Substitutions in a minibinder against a Raineyella PqqD family peptide modification chaperone

Target sequence: MNVGSDAKENPSCEQLGYRLADGVGAVEVDGIFYVAPVPQGPIRILAGSAAVIWRELITDGSAGTLADRVAGSVGVDVAEVRASVRMFIDELLRDGLLTRR

Starting binder sequence: QSRASIREALLEFIRENYGEEGAKEVEKAQEEAASPGPPPSYTIIPPNHPNASEAFLEFIEEVKEEEEEEEEEEEQ

Here is the predicted structure of the unmutated complex.
């Protein structure tokens, strides 16, 4: 029917989602992300667990599955990362690198 | 080879646009990549001139071009 649709299923719940803020540039070098707003702003180095979280975010911004996907990526139970994921997301929102949809 | 060149280019870019302290933070992060640090955190490196972020966009473009060159031999 609709060509080029988002191909998203139609879940009944309106889950909170995230997307990169406008004007944010990012590059990955050796598993580390370097992220900066354009035209001005500091560059941020996202390494270790921050890089894992960032990678899952740019792959799928769905808030409801993010912690599960991060936990799966590092091979731990989701309870071990849930708070850290939330804190990092809040930091990205505060810094203007991420926005809600 | 290309990857090592990109790593060197990144360090030089950071040193020129974000200062030597920024370059040391990048080197530290690269050395610690196999040993994750504390739960999610990131380092913030301020620019040392107003056009640093535009230079960053050019660097991103260069990285993308090198990645595309590596895929060329599978052309139809």
């Amino acid at each position: 029917m609709n060509v080029g649709s988002d191909a998203k299923e139609n879940p009944s719940c309106e889950q909170l989602g995230y997307r990169l803020a406008d004007g944010v540039g990012a590059v990955e070098v050796d598993g580390i992300f370097y992220v900066a707003p354009v035209p001005q702003g500091p560059i941020r180095i996202l390494a270790g667990s921050a890089a894992v979280i960032w990678r899952e975010l740019i792959t799928d911004g769905s808030a409801g599955t993010l912690a599960d996907r991060v936990a799966g990526s590092v091979g731990v139970d989701v309870a071990e990362v849930r708070a850290s994921v939330r804190m990092f997301i809040d930091e990205l929102l505060r810094d203007g690198l991420l926005t809600r949809r | 080879q290309s990857r090592a060149s990109i790593r060197e280019a990144l360090l030089e870019f950071i040193r020129e646009n974000y200062g030597e302290e920024g370059a040391k933070e990048v080197e530290k992060a690269q050395e610690e990549a196999a040993s994750p640090g504390p739960p999610p955190s990131y380092t913030i490196i301020p620019p040392n001139h107003p056009n640093a972020s535009e230079a960053f966009l050019e660097f991103i473009e260069e990285v993308k071009e090198e990645e595309e060159e590596e895929e060329e031999e599978e052309e139809q």

Every structure and binding outcome here comes from computation, and none has been measured.

Trial 1. Would L10I, F56Y and L57R strengthen how the starting binder grips the target? Result: No, the predicted grip weakens. In the baseline, Leu10 rests against target Val29 and Tyr34, Phe56 covers a patch including target Val27, Tyr34 and Ile43, and Leu57 meets target Val38. The variant has no reliable pose, but a hydroxyl and a charge may suit these nonpolar surfaces poorly.

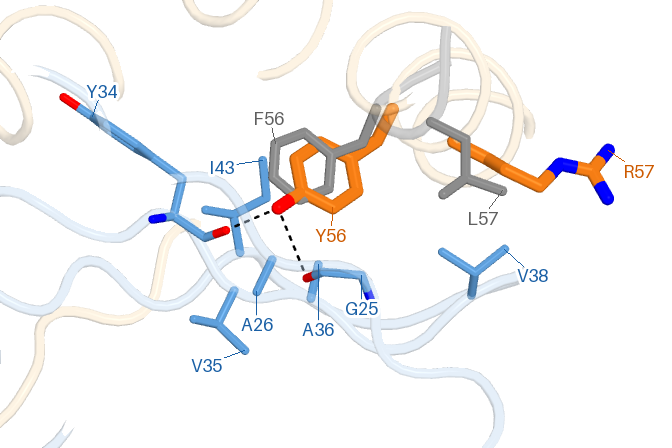
F56Y and L57R near target Tyr34, Val38 and Ile43, with old side chains gray, new ones orange and target residues blue. In every panel, a dashed line is a polar contact in that particular model; only those that persist from model to model count as bonds in the text.

Trial 2. Would P38V, I44V and L57F be a gain or a loss for binding? Result: Neither, as predicted binding is about the same. Phe57 keeps target Val38 and also reaches Gly25 to Val27, binder Val44 adds target Arg44, and binder Val38 grazes target Ser49. Other contacts disappear, including binder Ile14 against target Ile43, perhaps offsetting the additions.

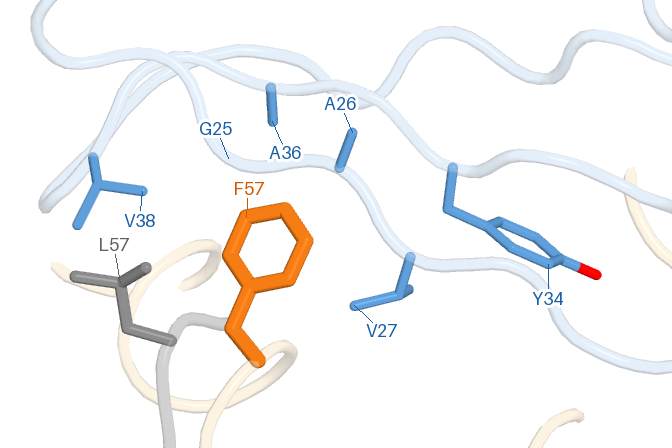
L57F beside target Gly25, Val27 and Val38.

Trial 3. Could Y42K, P50F and F56L give the binder a tighter hold? Result: No, a looser hold is predicted. Binder Tyr42 normally lies against target Leu46, Phe88 and Leu92 and hydrogen-bonds to Asp95, whereas binder Pro50 is peripheral. No dependable pose emerges, though removing the aromatic rings at 42 and 56 plausibly disturbs both hydrophobic patches.

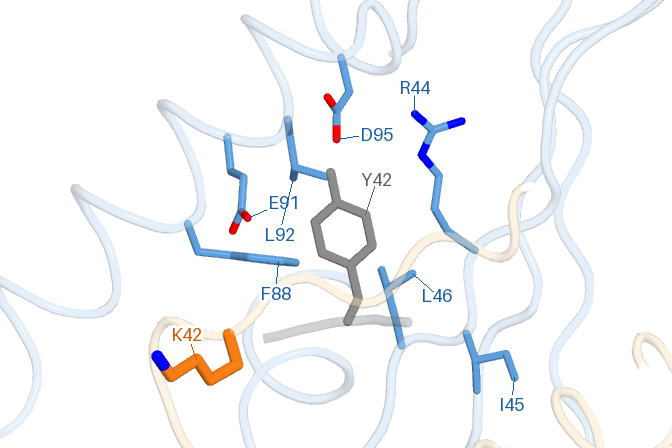
Y42K near target Leu46, Phe88 and Asp95, with the variant laid onto the baseline pose.

Trial 4. Would S41L, F56W and I60S strengthen the grip? Result: No, predicted binding stays roughly where it was. Trp56 covers most of the old Phe56 patch and hydrogen-bonds to the backbone of target Gly25. The smaller Ser60 gives up target Ala26 and Val27, and Leu41 finds no lasting partner. The larger ring seems tolerated, although opposing effects may cancel.

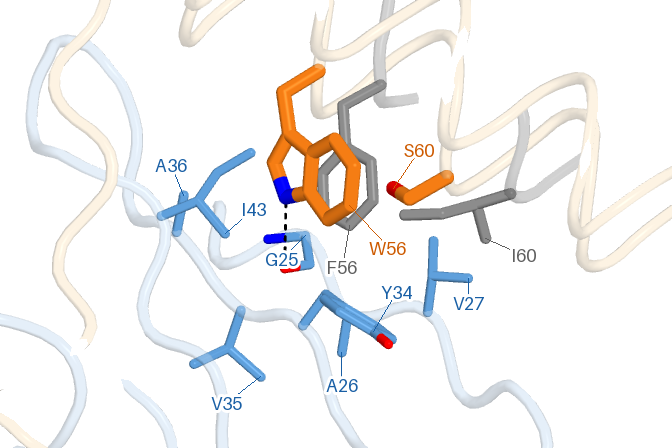
F56W and I60S beside target Gly25, Val27 and Tyr34.

Trial 5. Would Y18S, I45F and S53L be a gain or a loss? Result: A large predicted loss. In the baseline, binder Tyr18 and Ile45 both contact target Ile43, while Ser53 hydrogen-bonds to the backbone of target Pro37 and Gly41. Leucine's side chain cannot make such bonds, but without a trustworthy pose the cause remains uncertain.

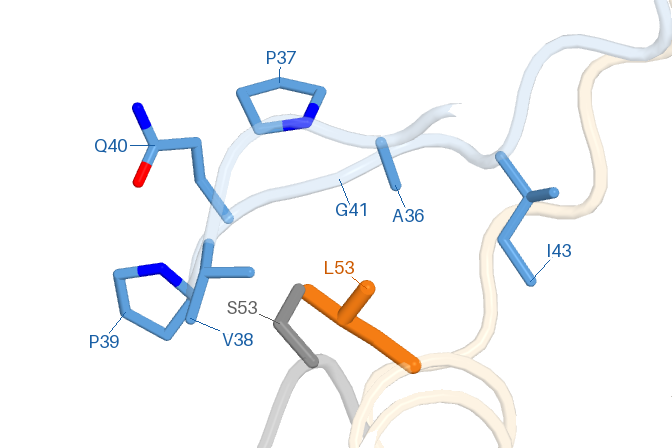
S53L beside target Pro37 to Gly41.

Trial 6. Could A29L, P40W and I44W tighten the hold? Result: No, the modelled hold is looser. Leu29 leans on target Ile45 and Ala47, Trp40 reaches target Ile53 and Ser84, and Trp44 adds target Arg44. However, binder Tyr42 switches its hydrogen bond from target Asp95 to Glu91, and binder Val26 loses target Tyr34. The added bulk may displace its neighbours.

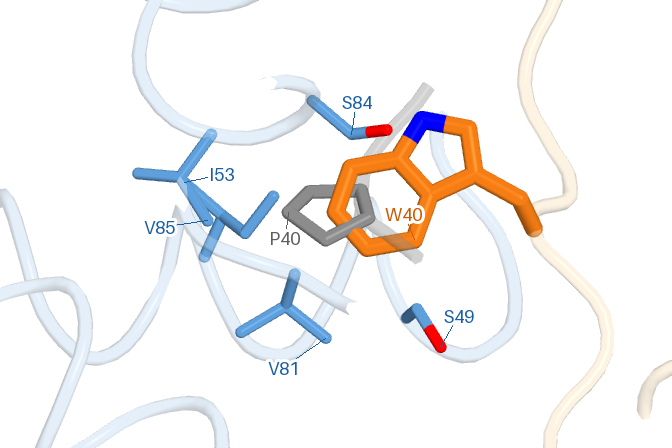
P40W near target Ile53 and Ser84, with the old binder laid onto the new pose.

Trial 7. Would P36L, Y42M and H49T strengthen the grip? Result: Yes, predicted binding strengthens. Leu36 reaches target Gly48 and Val74, where proline had no stable partner. Met42 gives up the hydrogen bond to target Asp95 but keeps Leu46, Phe88 and Leu92 and adds Leu97, suggesting that a flexible nonpolar chain fits this pocket. Thr49 makes no lasting contact. The credit cannot be divided, and all three substitutions enter the baseline.

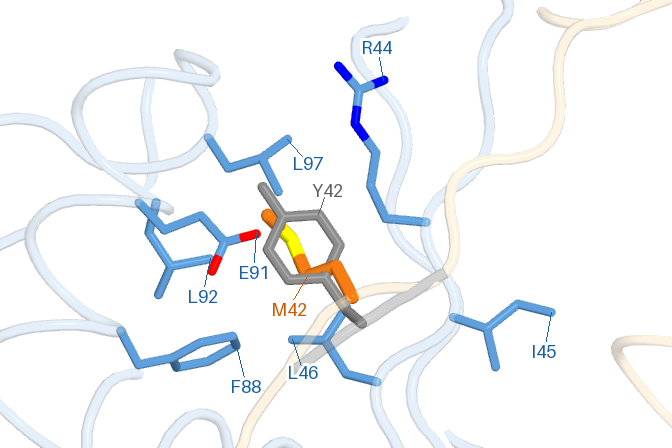
Y42M among target Leu46, Phe88, Leu92 and Leu97.

Trial 8. Would Q30M, T43V and I60Y be a gain or a loss? Result: A predicted loss. Met30 keeps target Ile32, and Val43 keeps the backbone bond to target Ile45 while adding packing there. Tyr60, in the binder's third helix, leaves target Gly25 and Ala26 for Val29, and nearby Phe56 loses target Gly25 and Val35. The bulkier residue may unsettle that helix.

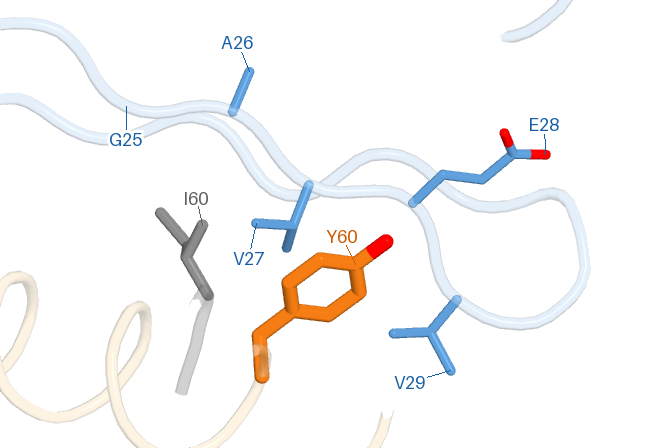
I60Y beside target Gly25 to Val29.

Trial 9. Could Q30V, P46I and F56I give a tighter hold? Result: No, a far looser hold is predicted. Baseline Gln30 contacts target Ile32, and Pro46 only brushes target Pro42. The variant cannot be placed reliably. Like leucine, isoleucine may be too small to replace the ring at binder position 56, although neither is tested alone.

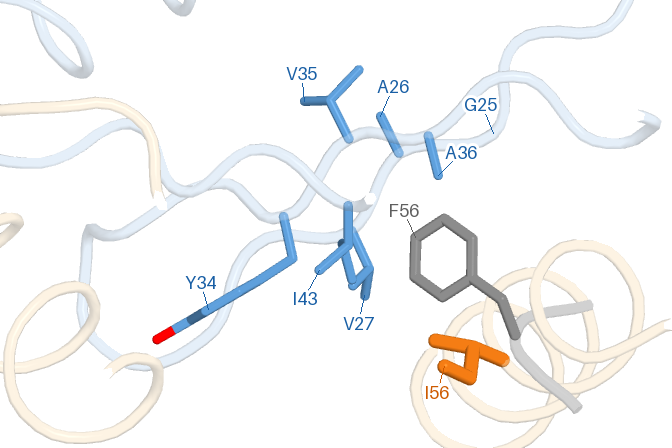
F56I near target Val27, Tyr34 and Ile43, with the variant laid onto the baseline pose.

Trial 10. Would R3Q, F13E and F59E strengthen the grip? Result: No, computed binding hardly moves. Gln3 loses the salt bridge to target Asp30, Glu13 loses a light touch on target Ile43, and Glu59 abandons target Val27 and Val29. These contacts may be dispensable, or new backbone bonds to target Pro39 and Gln40 may compensate.

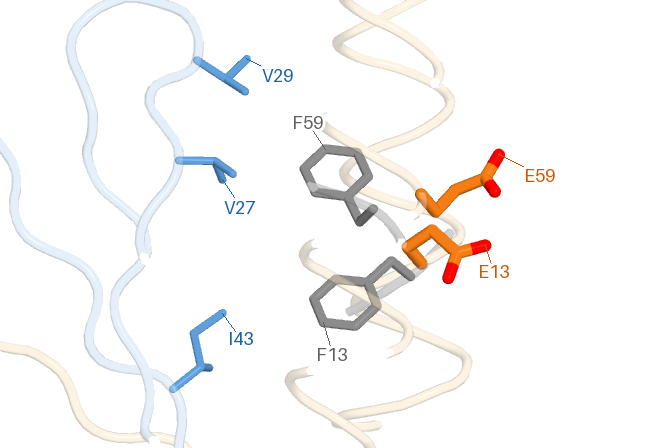
F59E and F13E near target Val27, Val29 and Ile43.

Trial 11. Would S5A, I45L and N48K be a gain or a loss? Result: A predicted gain. Leu45, on the binder's strand, keeps isoleucine's backbone bond to target Ile43 and its packing against target Ile43 and Ile45. Binder positions 5 and 48 have no stable partner before or after. The contacts do not explain the improvement, but all three substitutions join the baseline.

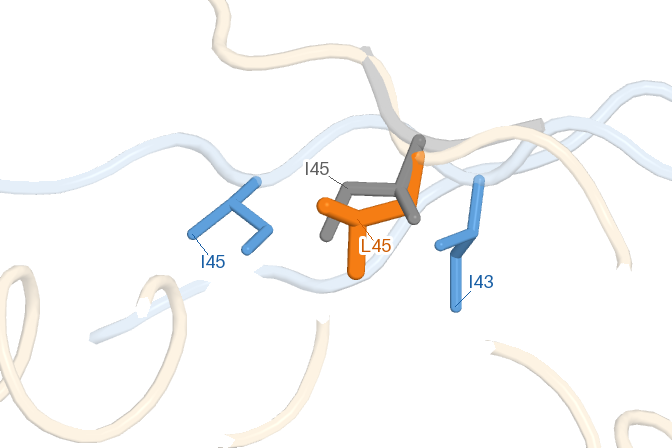
I45L beside target Ile43 and Ile45.

Trial 12. Could L11V, I44T and E71A tighten the hold? Result: No, the predicted hold is much looser. Thr44 settles against target Pro42 and Arg44, which isoleucine only skims in this baseline, and hydrogen-bonds to the arginine. Binder positions 11 and 71 stay off the interface, yet binder Ile6 loses target Val29. Shortening Leu11 might disturb the binder's first helix.

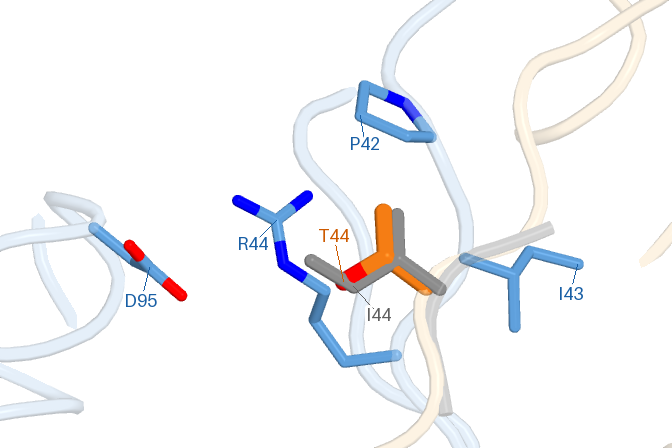
I44T beside target Pro42, Arg44 and Asp95.

Trial 13. Would E25L, S41G and I44T strengthen the grip? Result: No, the modelled grip weakens. Thr44 again lies against target Pro42 and Arg44, while binder Leu25 and Gly41 touch the target as lightly as their predecessors. Binder Tyr18 and Ser53 lose hydrogen bonds to the target's backbone. Glycine may loosen the loop leading into the binder's strand.

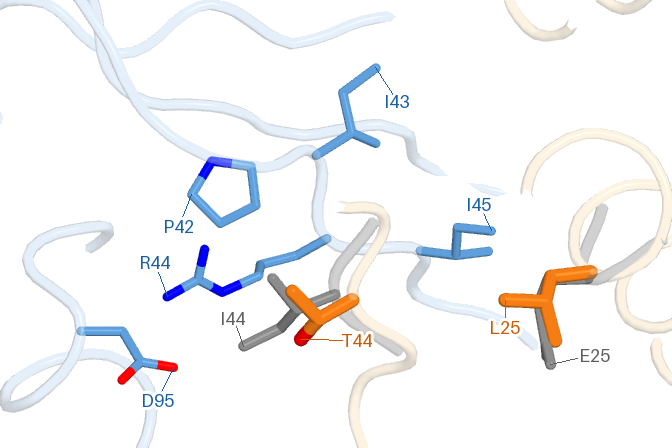
I44T and E25L near target Pro42, Arg44 and Ile45.

Trial 14. Would M42F, L45F and L57M be a gain or a loss? Result: A large predicted loss. Phe42 leaves methionine's pocket and only grazes target Arg44. Phe45 loses its packing and backbone bond with target Ile43, and binder Thr43 loses its backbone bond with target Ile45. Met57 shifts from target Val38 toward Val27. Together, the two rings may pry the paired strands apart.

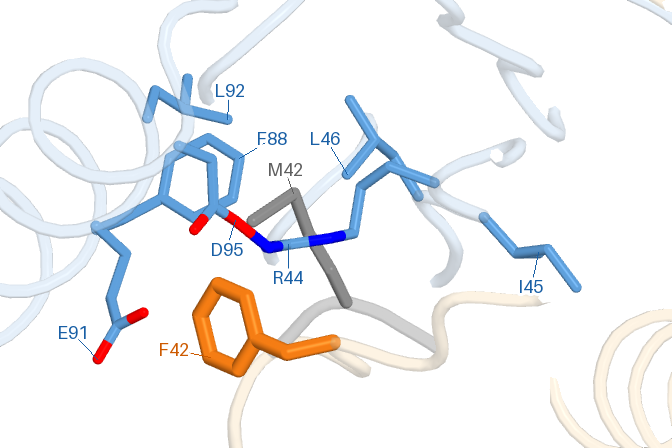
M42F near target Arg44, Leu46 and Phe88.

Trial 15. Could S35N, I44T and E62L give a tighter hold? Result: Yes, a tighter hold is predicted. Thr44 meets target Pro42 and Arg44, Asn35 adds a light touch on target Ser49, and Leu62 stays off the interface. Binder Ile14 now contacts target Ile43, and Met42 reaches target Leu97. Since I44T also appears in two losses, its companions probably matter. All three substitutions enter the baseline.

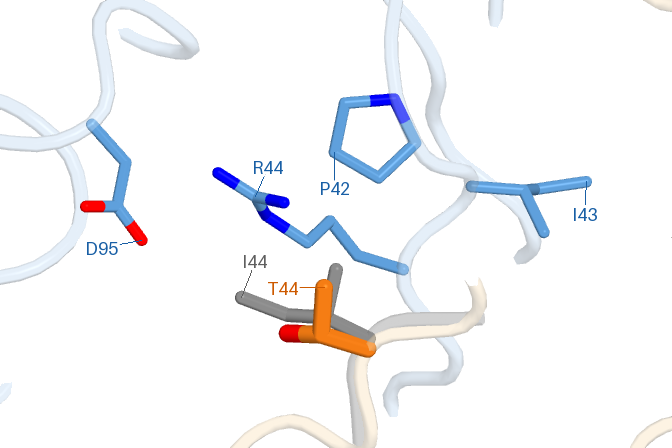
I44T near target Pro42, Ile43 and Arg44.

Trial 16. Would L36M, P40L and M42E strengthen the grip? Result: No, the predicted grip weakens sharply. Met36 loses target Gly48 and Val74, and Leu40 drops proline's contacts with target Ile53 and Ser84. Glu42 forms a salt bridge with target Arg44 but sits near the like-charged Glu91 and leaves Phe88, Leu92 and Leu97. The ion pair apparently cannot repay so much lost packing.

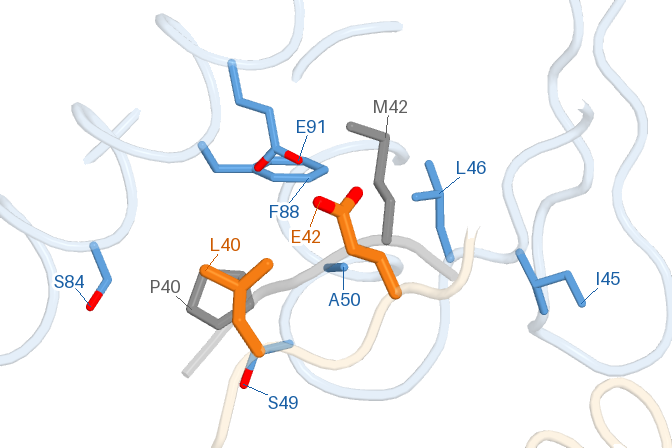
M42E and P40L near target Leu46, Ser84, Phe88 and Glu91.

Trial 17. Would M42Y, T44S and S53A be a gain or a loss? Result: A large computed loss. Tyr42 fills the pocket and restores the hydrogen bond to target Asp95. Ser44 hydrogen-bonds to target Arg44 but loses Pro42, and Ala53 loses target Val38. The binder's first helix also sheds contacts with target Val29 and Ile43. Tyrosine fits the starting design, so the smaller side chains may share responsibility.

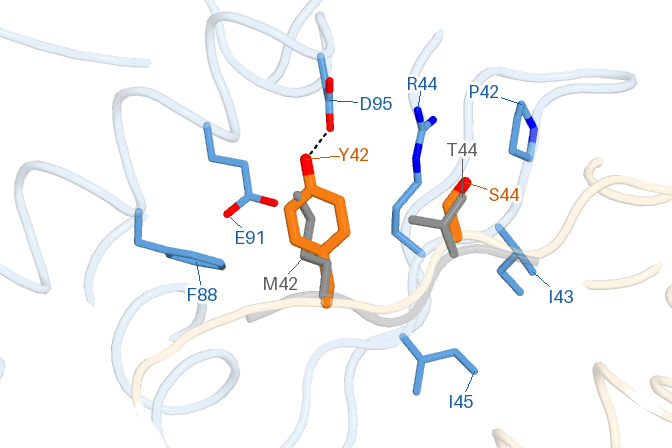
M42Y and T44S near target Arg44, Phe88 and Asp95.

Trial 18. Could M42H, L45F and E67F tighten the hold? Result: No, the predicted hold is far looser. His42 hydrogen-bonds to target Arg44 and Glu91 but no longer reaches Leu92 or Leu97. Phe45 keeps its backbone bond yet loses side-chain contact with target Ile43, and Phe67 has no lasting partner. Here too, polar bonds seem a poor exchange for nonpolar packing.

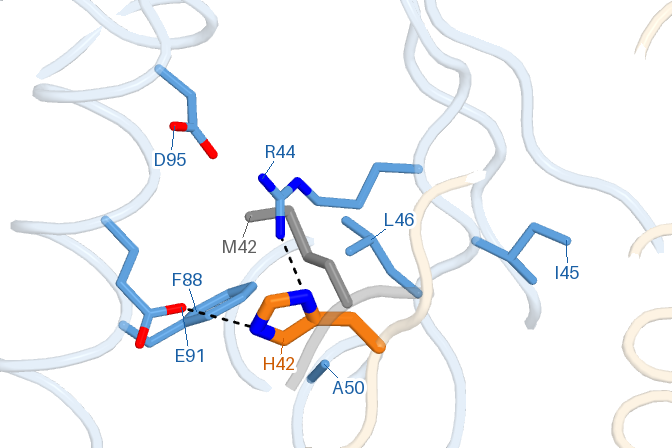
M42H among target Arg44, Phe88 and Glu91.

Trial 19. Would R3K, M42F and L45V strengthen the grip? Result: No, predicted binding weakens. This time Phe42 occupies the pocket, trading target Leu97 for Asp95. Val45 keeps its backbone bond but appears too short to pack against target Ile43 and Ile45. Binder position 3 makes no stable contact with either side chain.

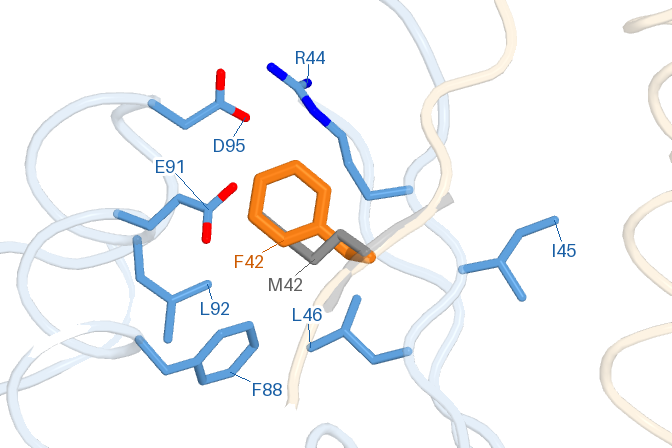
M42F among target Leu46, Phe88 and Leu92.

The best design is the baseline from trial 15, predicted to bind far better than the start, with a confidently modelled interface. It carries S5A, S35N, P36L, Y42M, I44T, I45L, N48K, H49T and E62L.

Final binder sequence: QSRAAIREALLEFIRENYGEEGAKEVEKAQEEAANLGPPPSMTTLPPKTPNASEAFLEFIELVKEEEEEEEEEEEQ

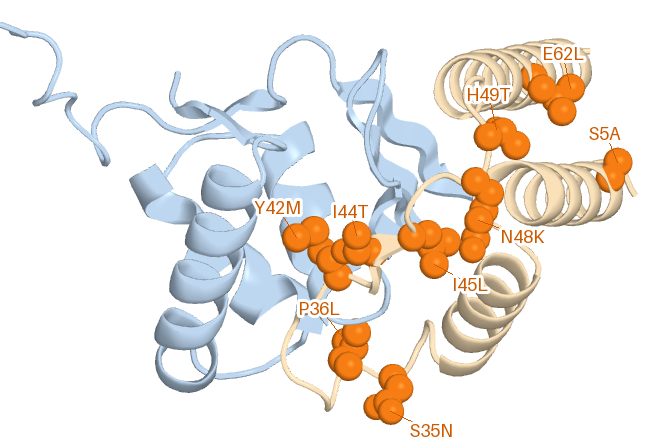
The final complex, with the target pale blue, the binder pale orange and side chains that differ from the start as orange spheres.

What does this target want from a binder? Since no substitution is tested alone, these preferences are inferences. The predictions favor a binder strand whose Thr43 and Leu45 pair with the backbone of target Ile45 and Ile43. Binder position 45 suits a medium aliphatic side chain, as phenylalanine accompanies large losses and valine loses packing. In the preceding binder loop, they favor flexible, nonpolar Met42 in the pocket of target Leu46, Phe88, Leu92 and Leu97, with Pro40 against target Ile53 and Ser84 and Leu36 against target Val74.

On the binder's third helix, the predictions favor phenylalanine at 56, or possibly tryptophan, over target Val27, Tyr34 and Ile43, and a small hydrogen-bonding serine at 53 beside target Pro39. Binder Leu10, Ile14 and Tyr18 add hydrophobic cover over target Val29, Tyr34 and Ile43. The predictions argue against charged residues or histidine at binder position 42, aliphatic replacements at 56, and added bulk or hydrogen bonds that cost existing packing.